The target was a repeat protein of the TIGR01451 family from Salipiger aestuarii.

Target sequence: MPTKHDIPDYRHGETLQLSVTLSNDGGPVTSGTVVFRAGQRGQAALVELPLTHAGSGLWTLDANASALAPLTSGAVFGYEIWETASARVFLTGELRVNRSLSVPT

Starting nanobody, numbered sequentially along the chain: EVQLVESGGGLVQPGGSLRLSCAASGSTFNVDYMAWYRQAPGKGRELVAGISNLGNTYYADSVKGRFTISRDNAKNTLYLQMNSLRPEDTAVYYCAFRIPPKDDGIAKYYWGQGTLVTVSS

Modelled complex:
Amino acid sequence: MPTKHDIPDYRHGETLQLSVTLSNDGGPVTSGTVVFRAGQRGQAALVELPLTHAGSGLWTLDANASALAPLTSGAVFGYEIWETASARVFLTGELRVNRSLSVPT
Amino acid sequence: EVQLVESGGGLVQPGGSLRLSCAASGSTFNVDYMAWYRQAPGKGRELVAGISNLGNTYYADSVKGRFTISRDNAKNTLYLQMNSLRPEDTAVYYCAFRIPPKDDGIAKYYWGQGTLVTVSS
């Protein structure tokens, strides 16, 4: 079952940094394509970004503001982190996008 | 419900080409990921290639540069162009369509019945 973890305060126009440790019955997940996807629930994703394996099952995302621009401020989105080959969802949650002092382009 | 039917498998010599098709019927309008998987005898099912609703493509290392995934949105059809085929590509090939989670947080997956590809002299 996926772990639920909400991101309560992402400011539109800033970077988003995430680190997750992924494991399965065979130990740390050290290979494959692990992807962050976000959008409105039940609808096709608005963003899709790969994570990078940093060793021993640690996976990182460092998304710049332009990659997240489709997630409009003032809204709450669903997100997931999943591995494409196994189709396994590791993490799900809500991503709250708060207003920024400047509007990214 | 979604029903998926693969076609285009067959017997081909090493170095040859095949094009697989996966026709979808039923309600497919929210599909956000489509993929080809394969399973050789005695082995687990592995990803061959995938394509997302945003156009991102994913390939197994063993097929990069030889296989191309594509889709025809108007026909709800997924394709796999397989070039420079090797005996190691021999497997049953399955297509899969993913529908993103609704309120319950659970994605739904549909699978085809498979099409056999045999690469042999």

All structures and changes in binding described here were computed, and none was checked by experiment.

The first mutant, Y33->V in the binder's CDR1, was predicted to bind better and became the current lead. Valine kept the tyrosine's contact with target W82, while binder Y109 gained a hydrogen bond to W82 and binder L47 reached target T84. The smaller side chain may have let the surfaces settle together, although binder D32 lost a backbone hydrogen bond to target R37.

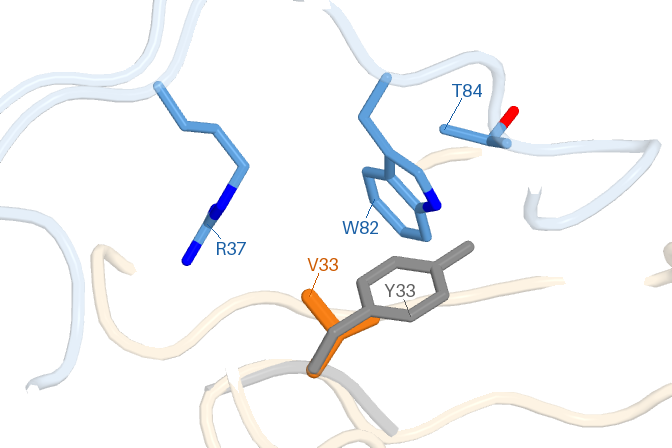
Y33->V with target R37, W82 and T84; in the close-ups, the old side chain is gray, the new one orange and target residues blue. These views use one predicted model apiece and draw its polar contacts as dashes; the text goes by what most predictions agree on, which may be fewer bonds.

Combining S52->K in CDR2 with R98->M in CDR3 greatly reduced predicted binding. In the current lead, S52 hydrogen-bonded to target E48, and R98 formed a salt bridge with target E80 and lay against W82. The mutant could not be placed reliably, and the effects of the two swaps could not be separated.

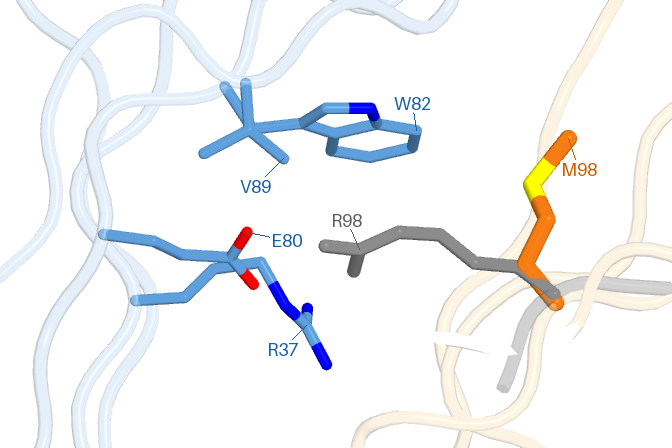
R98->M laid onto the earlier pose, with target R37, E80, W82 and V89.

The CDR3 swap A107->V was predicted to be neutral. Alanine only grazed target V89, and valine only grazed V89 and E80, so the extra bulk apparently found little to grip.

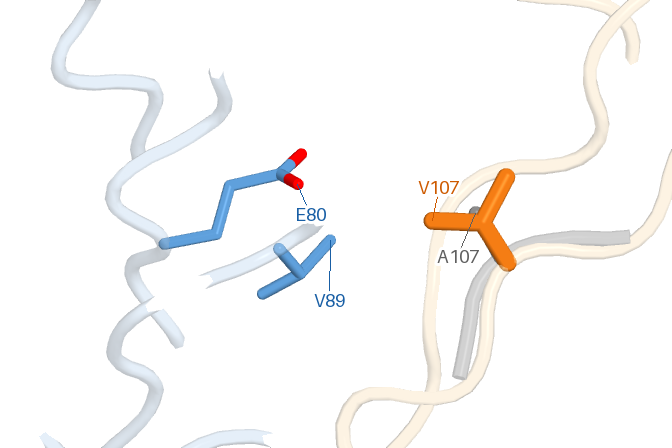
A107->V with target E80 and V89.

With N53->W in CDR2, the nanobody was predicted to bind far worse. Asparagine had hydrogen-bonded to target R37 and the backbone of A45 while resting against A44. No dependable binding mode emerged with tryptophan, whose large ring probably could not fit this polar site.

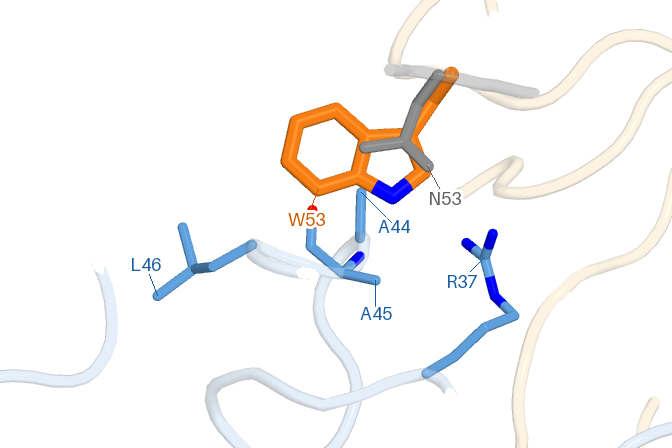
N53->W laid onto the earlier pose, with target R37, A44, A45 and L46.

Predicted binding was reduced by S52->N. Asparagine preserved the hydrogen bond to target E48, but binder N30 lost its bond to the target's G42 backbone, and binder Y109 lost those to W82 and the A87 backbone. Even a modest enlargement here may have shifted the whole nanobody.

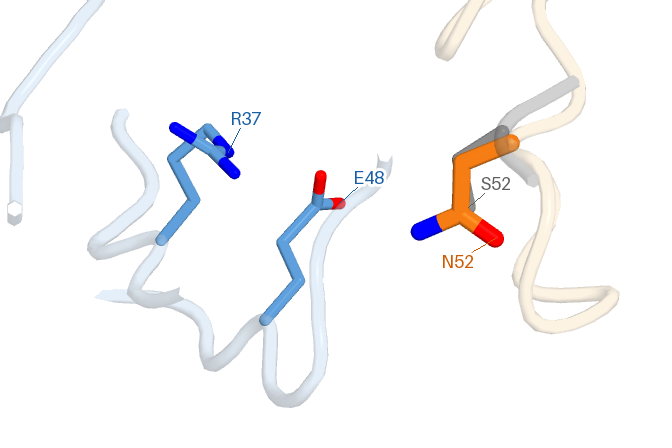
S52->N with target R37 and E48.

The CDR2 mutant Y58->I was predicted to bind worse. Tyrosine had covered target T33, V35 and T84 and hydrogen-bonded to E48. Isoleucine, shorter and without a hydroxyl group, retained only the contact with T33.

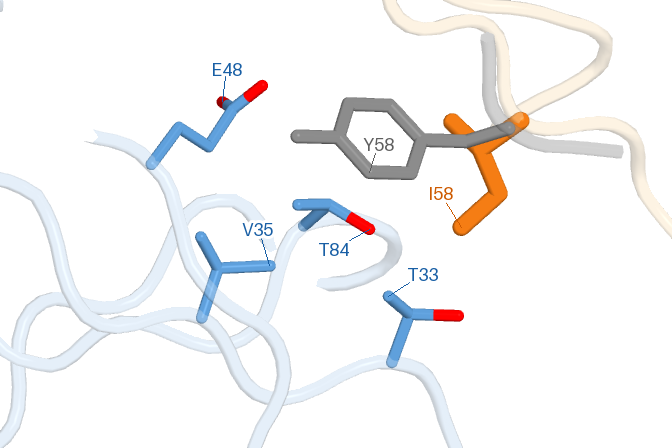
Y58->I with target T33, V35, E48 and T84.

Together, S52->L and the CDR3 swap D103->A were predicted to be strongly deleterious. Leucine made contact with target V35, E48 and W82 but could not hydrogen-bond to E48, and binder Y58 lost its bond to E48 too. Position 103 only brushed target R41 before and after. The contacts cast suspicion on leucine, although neither swap was tested alone.

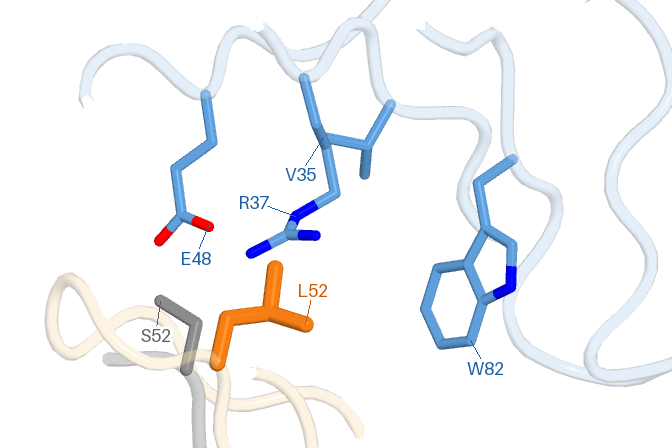
S52->L with target V35, R37, E48 and W82.

R98->N sharply reduced predicted binding, and the modelled complex was unreliable. Arginine lay near the like-charged target R37, but its salt bridge with E80 and contact with W82 apparently outweighed that cost. Asparagine had neither its charge nor its reach.

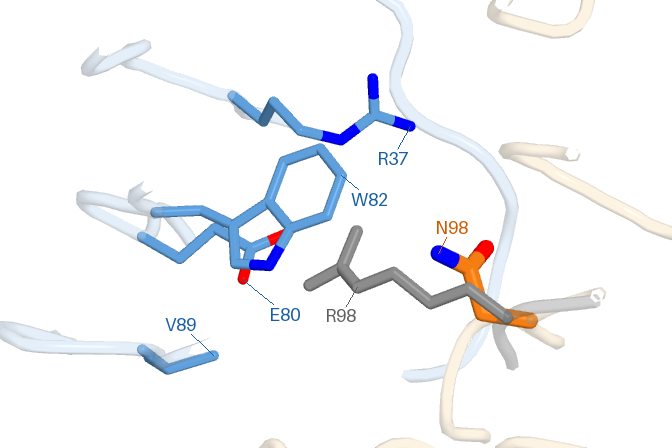
R98->N laid onto the earlier pose, with target R37, E80, W82 and V89.

The R98->Y mutant was also predicted to bind far worse, with no trustworthy placement on the target. A ring might in principle have stacked against target W82, but it could not replace the salt bridge with E80, suggesting that bulk alone was insufficient.

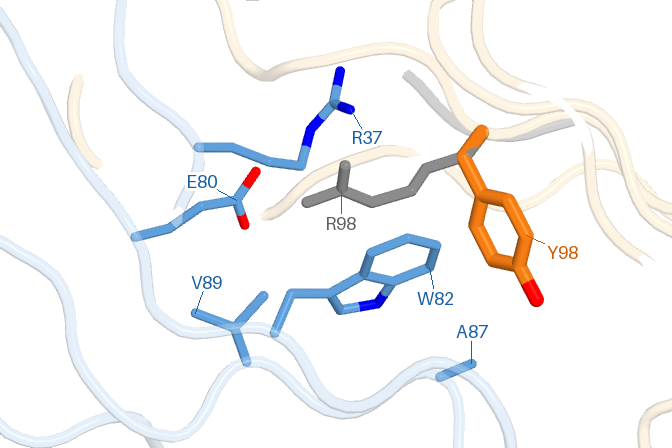
R98->Y laid onto the earlier pose, with target R37, E80, W82, A87 and V89.

N56->H in CDR2 left predicted binding essentially unchanged. Histidine kept the hydrogen bond to target E48 and also leaned against that residue, so one hydrogen-bond donor seemed able to stand in for another.

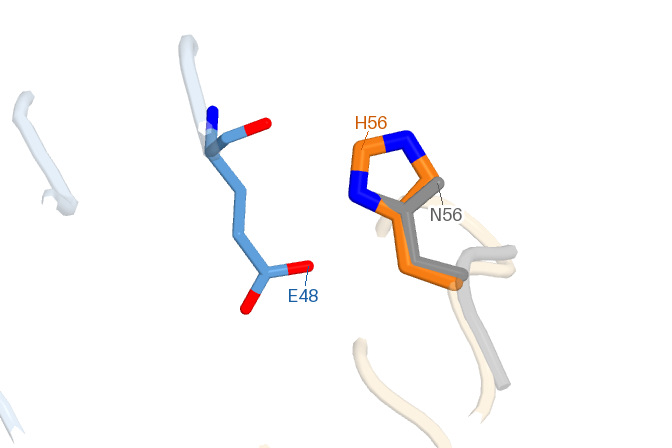
N56->H with target E48.

The swap K102->H in CDR3 was predicted to be neutral. Lysine had only skimmed target R41 and G42, whereas histidine sat more closely against G42. Small gains elsewhere may have been offset by the loss of binder N30's hydrogen bond to the G42 backbone.

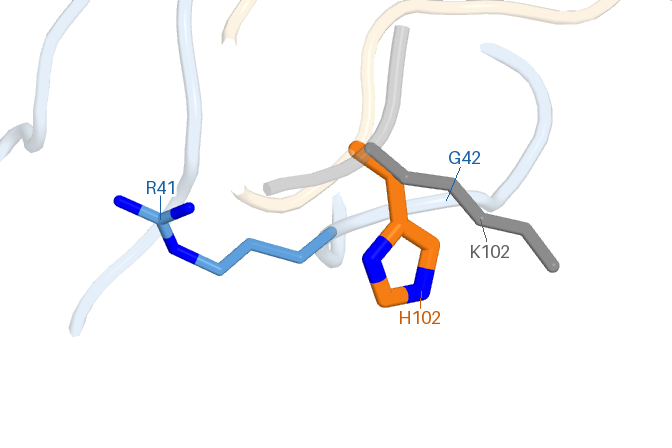
K102->H with target R41 and G42.

For Y58->K, predicted binding was reduced. Lysine hydrogen-bonded to target T33 but gave up the tyrosine's contacts with V35 and T84 and its bond to E48. As with isoleucine, binder L47 parted from T84 and binder Y109 lost its bond to W82, suggesting that the tyrosine also steadied the wider interface.

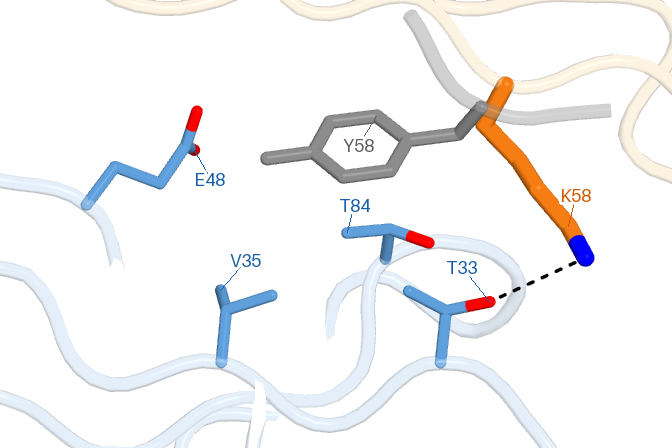
Y58->K with target T33, V35, E48 and T84.

N56->E was predicted to be highly deleterious, and its position on the target was uncertain. Asparagine and histidine could both donate a hydrogen bond to target E48, whereas glutamate would probably have repelled that carboxylate.

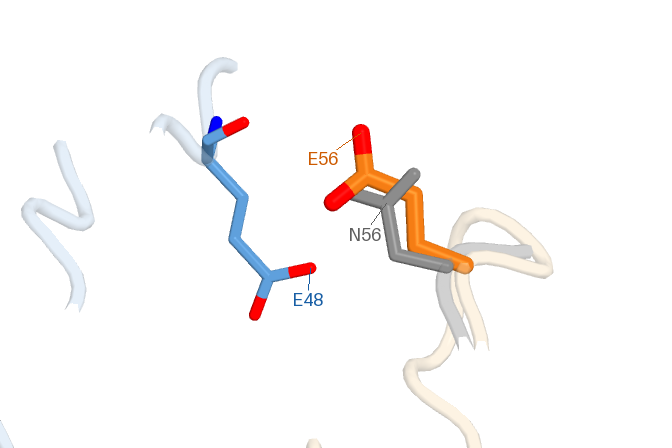
N56->E laid onto the earlier pose, with target E48.

The nanobody carrying S52->Y was predicted to bind far worse and yielded no credible complex. Tyrosine retained a hydroxyl group, but on a much larger side chain. Every replacement of S52 had added bulk, so the space beside target E48 probably favored a residue as small as serine.

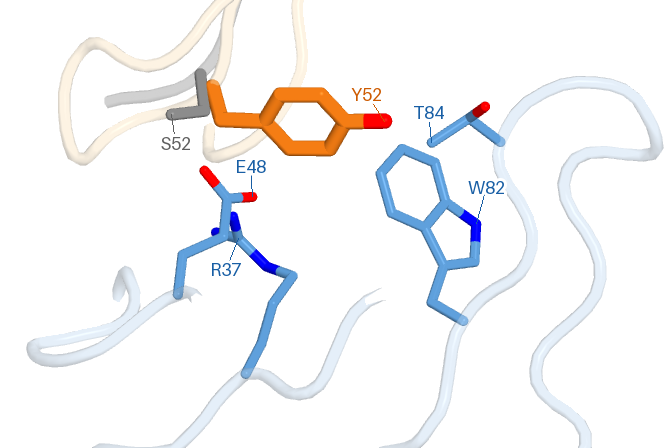
S52->Y laid onto the earlier pose, with target R37, E48, W82 and T84.

I106->D in CDR3 improved predicted binding, and this mutant, which retained V33, became the current lead. Isoleucine had made no consistent contact, whereas aspartate met target P2 and hydrogen-bonded to the V89 backbone. Binder D104 also gained a salt bridge with target K4, and binder D103 a backbone hydrogen bond to R41. The new polar anchor appeared to draw the loop onto the target.

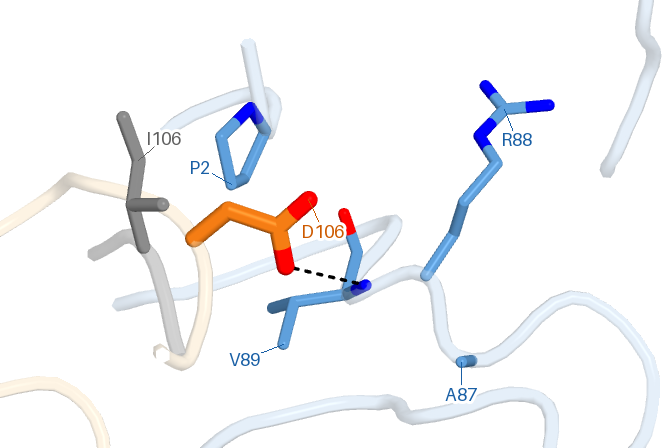
I106->D with target P2, A87, R88 and V89.

The CDR3 swap P101->T was predicted to be deleterious. Proline had formed a backbone-to-backbone hydrogen bond with target G42, which threonine hardly reached, and binder D106 lost its bond to V89. Without proline's rigidity, the loop may have been less well held.

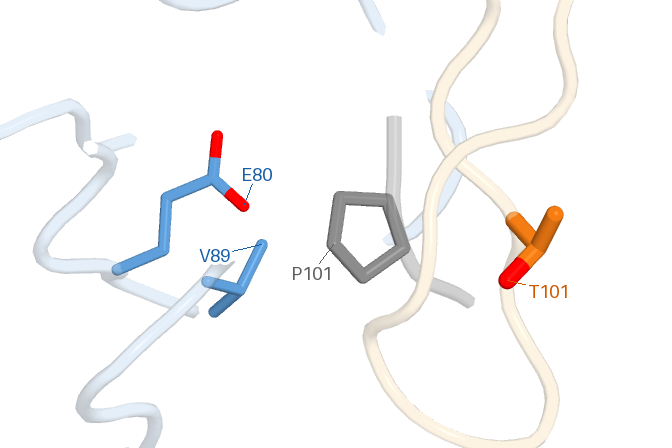
P101->T with target E80 and V89.

When P101->T was paired with D103->Y, the mutant was predicted to bind better than the current lead and replaced it. Aspartate had offered a backbone hydrogen bond to target R41. Tyrosine instead nestled among target A38, G39, R41, G78, Y79 and E80 and hydrogen-bonded to the G39 backbone. Binder T101 now held the backbone bond to G42, and binder K102 bonded to R41. Since P101->T alone had reduced predicted binding, the gain pointed to the tyrosine, which may have pinned the loop in place. Whether threonine helped in this setting remained unknown.

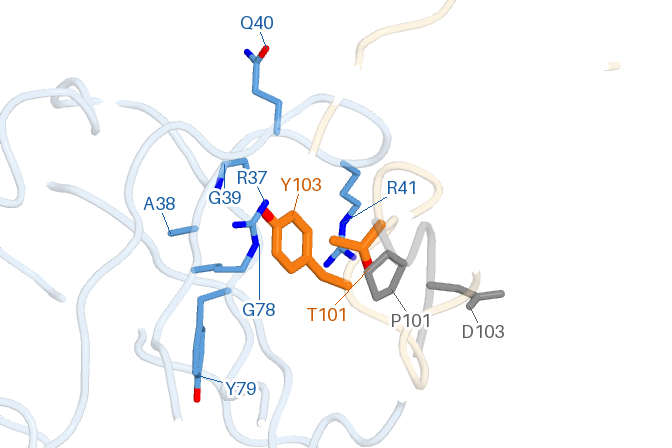
D103->Y and P101->T, with the old binder laid onto the new pose and target R37, A38, G39, Q40, R41, G78 and Y79.

Predicted binding was greatly reduced by G105->L together with Y109->W, both in CDR3. Glycine had lightly touched target P2, V89 and T92, but leucine found no lasting partner. Tryptophan pressed against target W82 and A87, where tyrosine had only grazed W82, T84 and S86. Meanwhile, binder Y37 lost its hydrogen bond to the A85 backbone, K102 its bond to R41, and Y103 its contact with A38. Either swap could have distorted the loop.

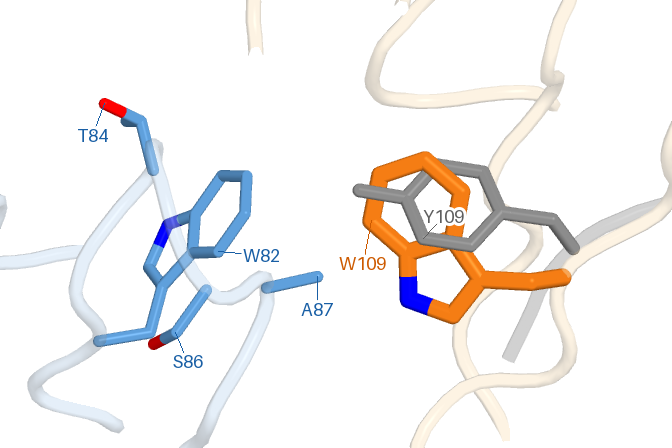
Y109->W with target W82, T84, S86 and A87.

The best design overall carried Y33->V, P101->T, D103->Y and I106->D. It was predicted to bind far better than the starting nanobody, with a confidently modelled interface.

Final sequence: EVQLVESGGGLVQPGGSLRLSCAASGSTFNVDVMAWYRQAPGKGRELVAGISNLGNTYYADSVKGRFTISRDNAKNTLYLQMNSLRPEDTAVYYCAFRIPTKYDGDAKYYWGQGTLVTVSS

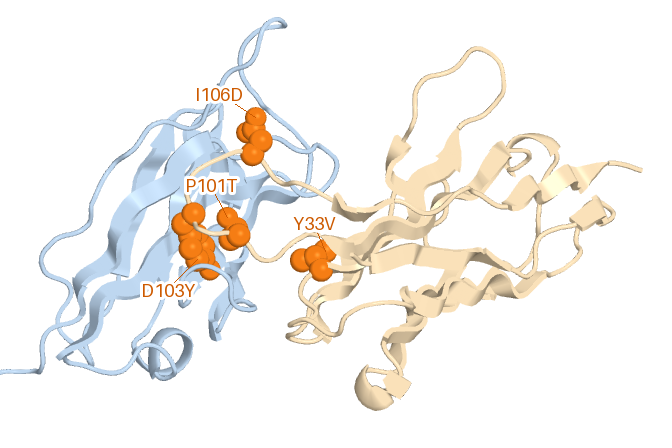
The final complex, with the target pale blue, the binder pale orange and side chains that differ from the start shown as orange spheres.

The predictions favored a binder that met target E48 with hydrogen-bond donors: a small serine at 52, asparagine or histidine at 56, and a tyrosine at 58 that also covered target T33 and T84. They favored asparagine at 53 against target A44 and A45, arginine at 98 to pair with target E80 and lie against W82, and a compact valine at 33 beside W82. The further predicted gains came in CDR3, from an aspartate at 106 bonded to the target's V89 backbone and a tyrosine at 103 lodged between target G39 and Y79. Positions 102 and 107 tolerated the swaps tried there.

The predictions disfavored added bulk at binder positions 52 and 53, a negative charge at 56, and replacement of Y58 or R98. They also argued against P101->T without the support of Y103, and against combining L105 with W109.